# Editing a nanobody against a glycosyltransferase 2-like domain-containing protein

The target, from a Spirochaetota bacterium: MKPHGDTTVTVEGIVVRSKPRYSSNPEGIKNNWEQILKGASGLDRWILWADTDESFALTPEALEKVESFAASLKEHRCIALIFTVSNPIMPFYISKIKAVIGIPFFSSESGEEIKDFITQISTKN

The starting nanobody: QVQLVESGGGLVQAEGSLRLSCLVSGDISDIFILGWYRQAPGKQREFVARILSTGSTKYADSVRGRFTISKDNSKKTLYLQMGSLQPEDTAVYYCRLLSSFGYWGQGTQVTVSS

In silico complex, binder last:
């Protein structure tokens, strides 16, 4: 099955920023995860920023994959997960993900608040 | 359950001062953002000030130099010291905590008379 959704991954310092757009299926989520891990490969500690927008959505099977990958974030040396809250479905996704992760979790509608979280996390040892 | 309870609002004359308090209860992360927002009748809620868990502060241009945000971690209380108050500062003032989720208080009315 072809990946659905459009995503880009960029790295600044210890922040791996994923920008998923549109509806993502399981194959799209697998592709996004592989890009995230590639971006993090040279980092001893890193922050994942899931920078969604209003177009973002997950199929039910895609959400299950996201939960599985999120559960493994600590083992991949990720030290925090930050979500942009971009549309009404996001709180539902976030509640599922928060239930399975073993690392600090943050969310906000505001880019300025997210930058404030990043600064605080980055300056802790 | 996180709860935010504002107090200290009231009626004050122009050029006067007022101190708002916000009591934070419940379990929160070591990393957080505490802030004040305000909403005048018929307007959108606007940013006033915020303080990070590190103590770093930021202010809206309209209040910089007149307002001071601070926190007392032992009392779990956020403060907003408001000086040189003007009628355009009249609004409902809301406490905000951002941690894993965002939380709002119920608000406290500040009315500045000329």
């Amino acid at each position: 099955m072809k990946p659905h959704g459009d995503t880009t991954v960029t790295v600044e310092g210890i922040v791996v920023r994923s920008k998923p757009r549109y509806s993502s299926n399981p194959e799209g989520i697998k592709n996004n995860w592989e890009q995230i891990l590639k971006g993090a490969s040279g980092l001893d500690r890193w922050i994942l920023w899931a920078d969604t927008d209003e177009s973002f959505a997950l199929t039910p099977e895609a959400l299950e994959k996201v939960e599985s990958f999120a559960a493994s974030l600590k083992e991949h040396r990720c030290i925090a997960l930050i979500f942009t809250v971009s549309n009404p479905i996001m709180p539902f996704y976030i509640s599922k993900i928060k239930a399975v992760i073993g690392i600090p979790f943050f969310s906000s509608e505001s880019g300025e608040e997210i930058k404030d979280f990043i600064t605080q996390i980055s300056t802790k040892n | 359950q996180v709860q935010l309870v504002e107090s200290g609002g009231g009626l004050v004359q122009a050029e006067g001062s007022l101190r708002l308090s916000c009591l934070v209860s419940g379990d929160i992360s070591d990393i957080f953002i505490l802030g004040w927002y305000r909403q005048a009748p018929g307007k959108q809620r606007e940013f006033v000030a915020r303080i990070l868990s590190t103590g770093s502060t930021k202010y809206a241009d309209s209040v910089r130099g007149r307002f001071t945000i601070s926190k007392d971690n032992s009392k779990k209380t956020l403060y907003l010291q408001m000086g040189s108050l003007q009628p355009e500062d009249t609004a409902v003032y809301y406490c905000r905590l951002l941690s894993s989720f965002g939380y709002w208080g119920q608000g406290t009315q500040v009315t500045v008379s000329s």

The site combines a target strand, F105 to S108, with neighbouring helices. One helix carries acidic E112, E113 and D116, followed by F117, Q120, I121 and K124, while another helical stretch supplies I94, S95 and K98. Numbering is sequential along each chain and follows no antibody scheme.

All structures and effects here come from computation, not experiment. Each step edits the baseline, meaning the best binder so far.

## Step 1

Which way does predicted binding move with S99→I?

Result: Sharply downward, so the baseline stays. Binder S99, in CDR3, only grazes the target strand and F117, and with isoleucine the model finds no reliable binding pose. The branched side chain may fit poorly in this version of the interface, though such faint contacts cannot settle the cause.

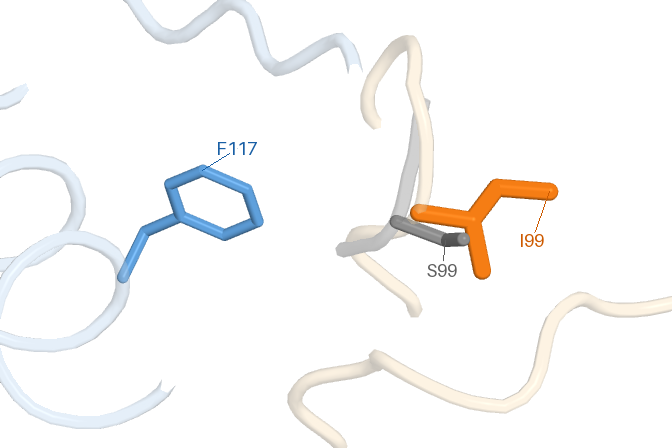
S99→I near target F117, with the old side chain gray, the new one orange and the target's residues blue. Only one of the repeated predictions is pictured each time, with dashes for its possible hydrogen bonds; the text counts only contacts that most of the models share.

## Step 2

If I introduce I31→L + T54→D, does predicted binding go down?

Result: No, it holds steady, and the pair is not kept. In CDR1, leucine retains the packing of binder I31 against target F117, Q120 and I121 but gives up F106 and K124. Binder position 54 loses only a glancing contact with target Q120. The patch seems to tolerate another hydrophobic side chain of equal size.

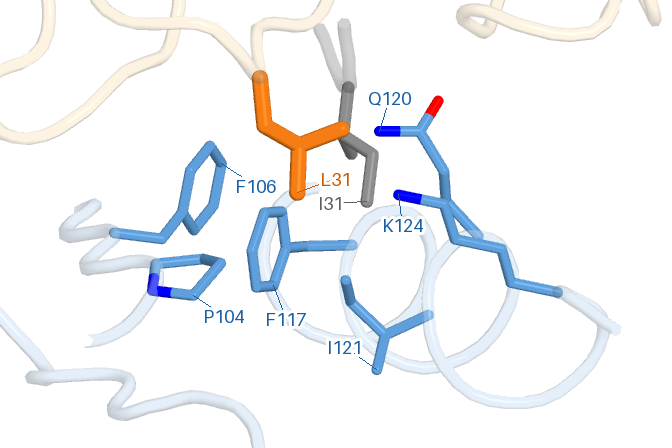
I31→L among target F106, F117, Q120, I121 and K124.

## Step 3

Good or bad for predicted binding: S29→M + I33→K?

Result: Very bad, and both edits are dropped. Binder I33 rests against target E113, D116 and F117, whereas binder S29 just brushes target F106. The variant cannot be placed reliably. Burying a charge beside the aromatic ring may be costly despite the nearby acids, but neither edit is tested alone.

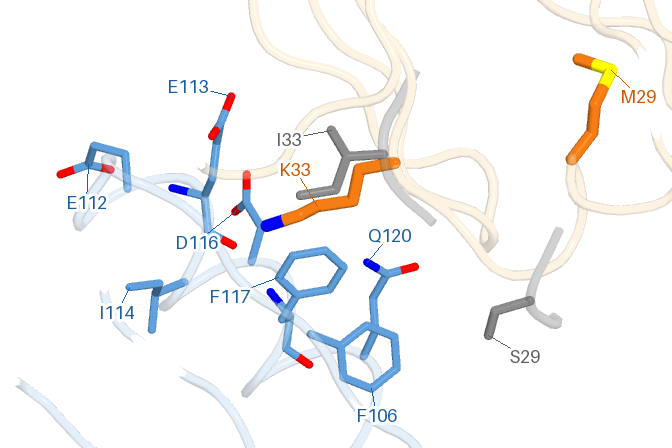
S29→M + I33→K laid onto the earlier pose, near target F106, E113, D116 and F117.

## Step 4

Does S29→G + I33→F hurt modelled binding?

Result: Yes, severely, so the baseline stands. Again no convincing pose emerges. Phenylalanine may be too bulky for the space binder I33 fills, although glycine could also loosen CDR1.

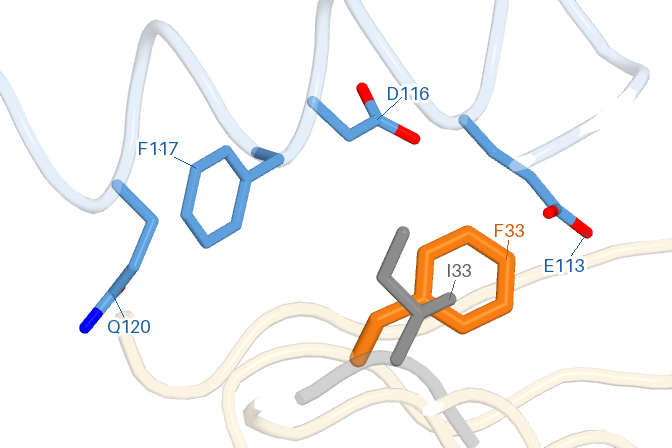
I33→F beside target E113, D116, F117 and Q120.

## Step 5

Is L52→N expected to enhance or reduce affinity?

Result: It is expected to enhance it greatly, and this becomes the baseline. In CDR2, asparagine preserves leucine's packing against target D116 and Q120 and adds a hydrogen bond to D116. An amide plausibly suits this polar spot better than a hydrocarbon. Binder R50 also switches its salt bridge from target D116 to E112, and binder S100 and F101 settle against target F105.

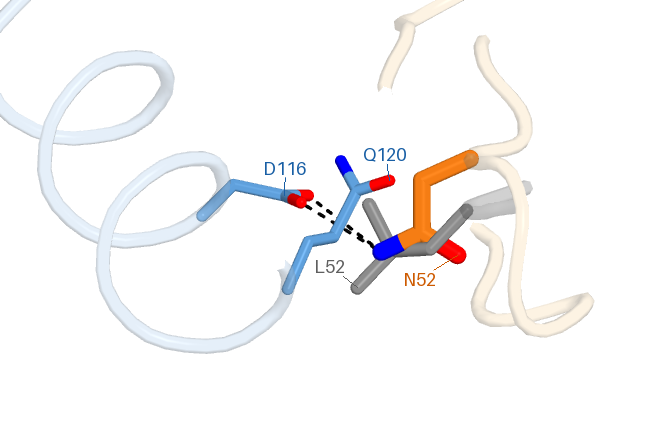
L52→N beside target D116 and Q120.

## Step 6

Is N52→F + S99→E predicted to bind worse than the baseline?

Result: Yes, far worse, and it is discarded. In the baseline, binder N52 hydrogen-bonds to target D116, and the backbone of binder S99 pairs with that of target S107. The variant has no dependable pose. Phenylalanine cannot replace the amide's bond, and glutamate may bring a charge too near target F117, so either could contribute.

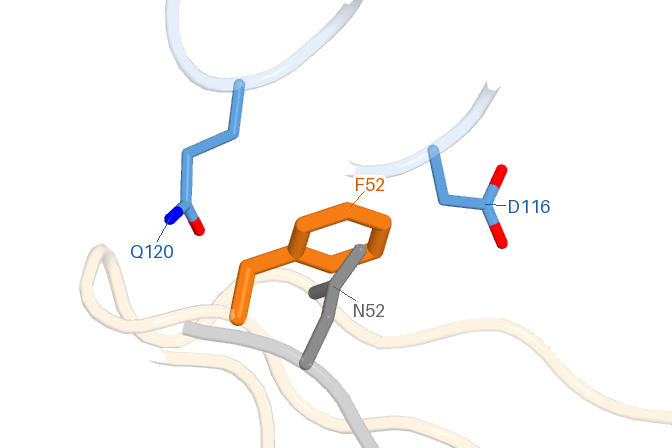
N52→F next to target D116 and Q120.

## Step 7

In which direction does F32→Y + L98→Q shift computed binding?

Result: Upward: it improves, and both edits join the baseline. Binder Q98 still lies against target S108 and F117, and trades leucine's packing on target E113 for a hydrogen bond to the S107 backbone. Binder Y32 keeps the backbone bond to target Q120. Elsewhere, binder D30 gains a backbone bond to target K124, and binder R50 regains target D116. Glutamine's bond is an attractive explanation, but the credit belongs to the pair.

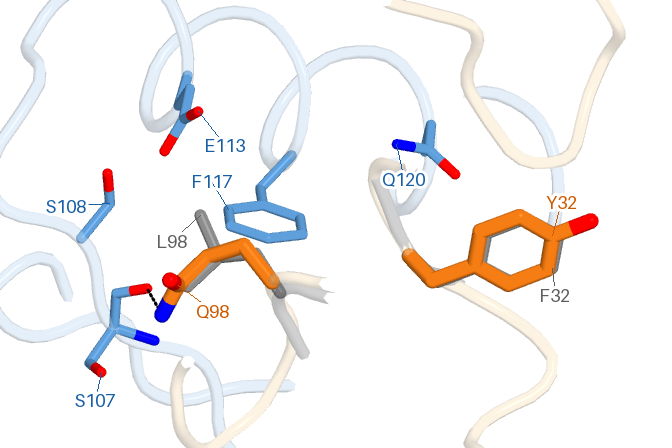
F32→Y + L98→Q with target S107, S108, E113, F117 and Q120.

## Step 8

If I make Y32→H + R50→L, does predicted binding fall?

Result: Yes, it drops steeply, and the baseline is unchanged. Leucine cannot form the salt bridges of binder R50 with target E112 and D116, and hardly reaches those residues. Histidine keeps the backbone bond to target Q120, though binder S53 loses its own. Lost charge pairing is a likely cause, with the histidine's share unknown.

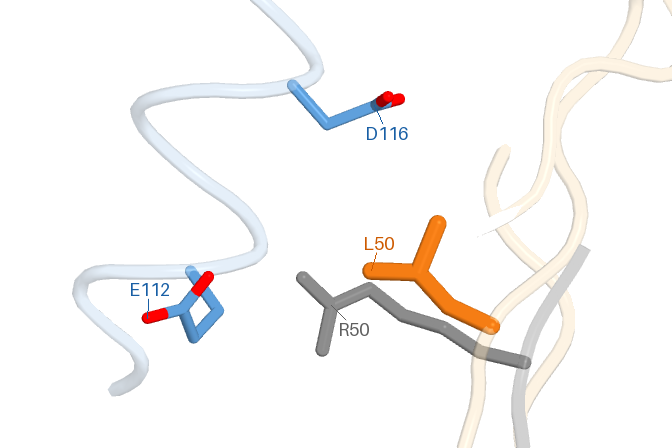
R50→L facing target E112 and D116.

## Step 9

Is I33→E + Q98→I good or bad for modelled binding?

Result: Very bad, so neither edit stays. No trustworthy pose is found. Glutamate would put a negative charge where binder I33 meets the target's acidic E113 and D116, while isoleucine at binder position 98 cannot offer a side-chain bond to target S107. Both are plausible penalties.

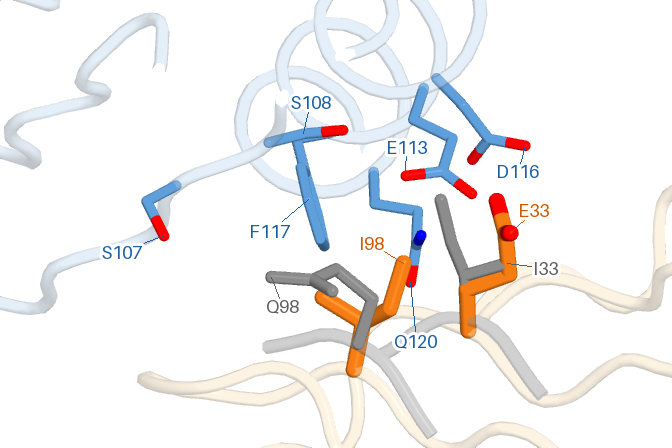
I33→E + Q98→I laid onto the earlier pose, near target S107, E113, D116 and F117.

## Step 10

Does I31→V + Y32→A harm predicted binding?

Result: Yes, badly, and the pair is rejected. In the baseline, binder I31 covers the target patch around F106, F117 and I121, while binder Y32 holds target Q120 through its backbone. With both shortened, the model cannot settle on a pose, perhaps because CDR1 loses packing and shape together.

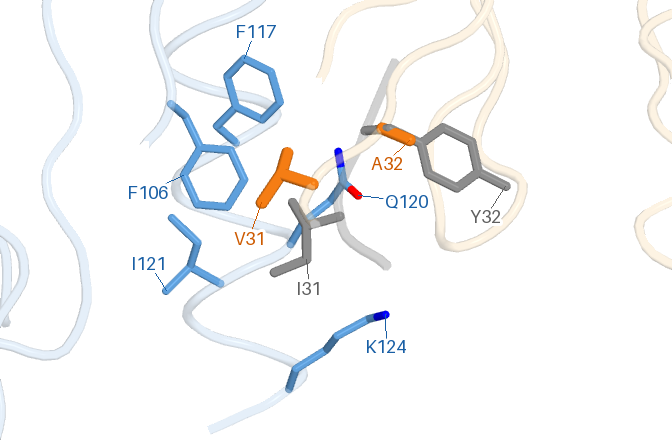
I31→V + Y32→A laid onto the earlier pose, near target F106, F117, Q120 and I121.

## Step 11

Should I31→S + N52→F be expected to raise or lower affinity?

Result: It is expected to lower it greatly, so the baseline remains. Serine makes no lasting contact with the hydrophobic patch. Phenylalanine sits against target D116 and Q120 without asparagine's hydrogen bond, and binder Y32 loses its bond to target Q120. Each edit removes something apparently useful, and their costs cannot be separated.

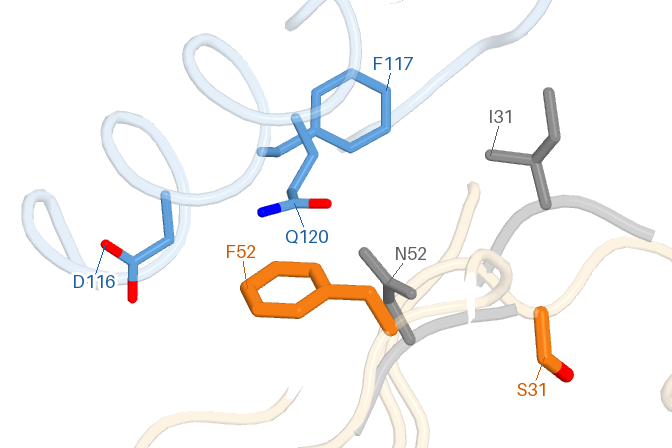
I31→S + N52→F near target D116, F117 and Q120, with the old binder laid onto the new pose.

## Step 12

Is the S100→A variant a worse binder than the baseline in the model?

Result: No, it is about equivalent, and serine stays. Alanine loses the hydroxyl's bonds to target K98 and the F105 backbone, yet still touches both residues and keeps the backbone bond to target S107. Those hydroxyl bonds may gain little over bonds to water.

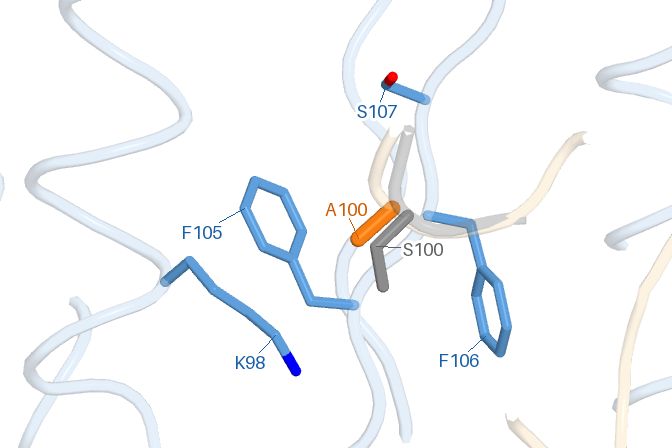
S100→A beside target K98, F105, F106 and S107.

## Step 13

Which way, if any, does Y32→Q move predicted binding?

Result: Far downward, so tyrosine stays. The variant has no reliable pose. Binder Y32 bonds to target Q120 through its backbone, which glutamine could also do, so the contacts do not explain the loss. The aromatic ring may support the shape of CDR1.

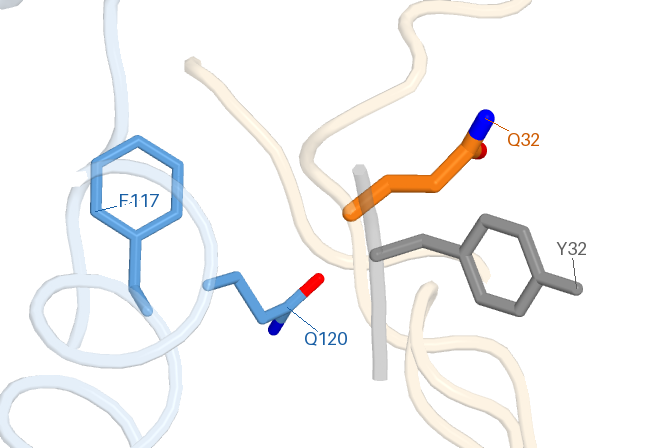
Y32→Q near target F117 and Q120.

## Step 14

If I introduce R96→K + S99→I, does computed binding go down?

Result: No, it goes up, and the pair is carried forward. Binder K96 gives up arginine's salt bridge to target E113, while binder I99 keeps the backbone pairing with target S107. Binder R50 and S100 also shed contacts, so the gain has no evident source. S99→I alone is very damaging in step 1, which suggests that its effect depends on lysine at 96 or on the edits adopted since.

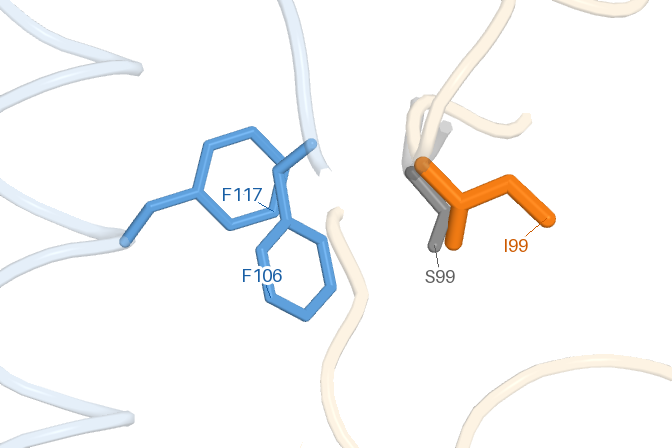
S99→I near target F106 and F117.

## Step 15

Good or bad for predicted binding: S29→D + I99→L?

Result: Neither, and the baseline is retained. Binder position 29 still only skims target F106, and binder L99 maintains the backbone pairing with target S107, a bond that needs no particular side chain.

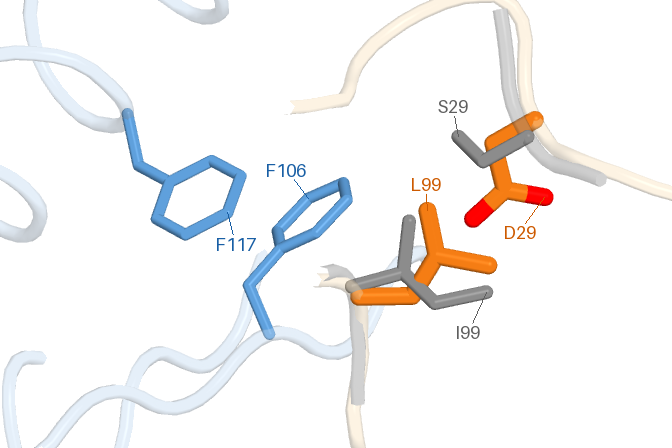
S29→D + I99→L near target F106 and F117.

## Step 16

Does R50→K + Q98→S hurt binding in the model?

Result: Yes, heavily, and both edits are set aside. Lysine keeps the salt bridge to target E112 but not the packing on E113. Serine bonds to target E113 in place of the S107 backbone and no longer lies against S108 or F117. Binder I31 also loses target F117. Serine seems too short to span this gap, though lysine may share the blame.

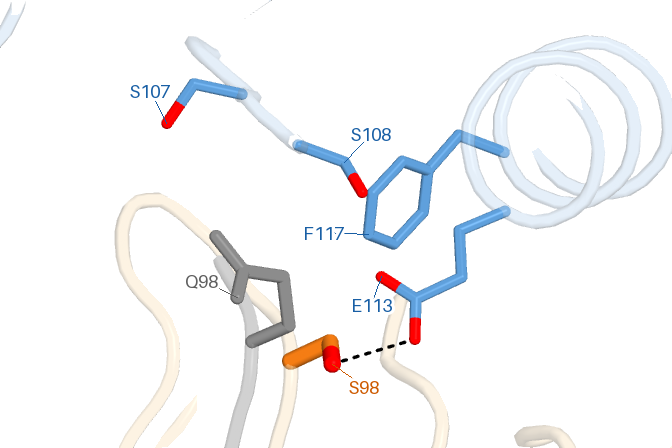
Q98→S among target S107, S108, E113 and F117.

## Step 17

Is F101→L expected to be affinity-enhancing or affinity-reducing?

Result: It is expected to be neither, so phenylalanine stays. Binder F101 leans on target I94, S95 and K98, whereas leucine reaches only I94. Binder S100 also loses its bond to target K98. This edge of the site appears forgiving.

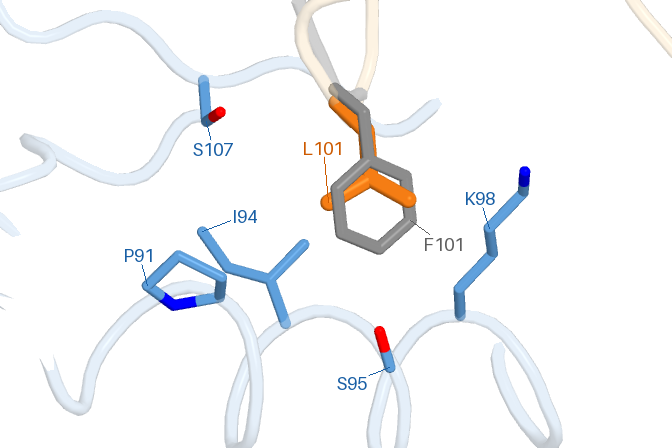
F101→L near target P91, I94, S95 and K98.

## What does this target want from a binder?

The best design comes from step 14. It carries F32→Y + L52→N + R96→K + L98→Q + S99→I and is predicted to bind far better than the start, with a confidently modelled interface.

Its sequence: QVQLVESGGGLVQAEGSLRLSCLVSGDISDIYILGWYRQAPGKQREFVARINSTGSTKYADSVRGRFTISKDNSKKTLYLQMGSLQPEDTAVYYCKLQISFGYWGQGTQVTVSS

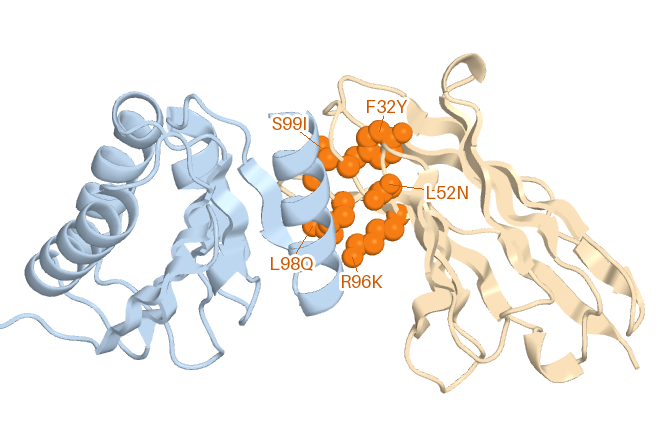
The final complex, with the target pale blue, the binder pale orange and side chains that differ from the start as orange spheres.

The predictions favor hydrophobic cover around target F117, supplied by isoleucine or leucine at binder position 31 and isoleucine at 33, with tyrosine or phenylalanine between them. At the acidic helix they favor polar and positive partners: binder N52 for target D116, the clearest single gain, and binder R50 and K58 for target E112. Binder Y37 and S53 add hydrogen bonds to target E113 and Q120, respectively.

Along the strand, they favor binder Q98 reaching the backbone of target S107, with backbone bonds from binder positions 99 and 100. Isoleucine or leucine suits binder position 99 in the final setting, and alanine at 100 or leucine at 101 costs little.

The predictions argue against glutamine at binder position 32, and against isoleucine at 99 in the unedited design. Less firmly, because the edits come in pairs, they disfavor small residues at 31, charge or extra bulk at 33, loss of arginine at 50, phenylalanine at 52, and serine or isoleucine at 98.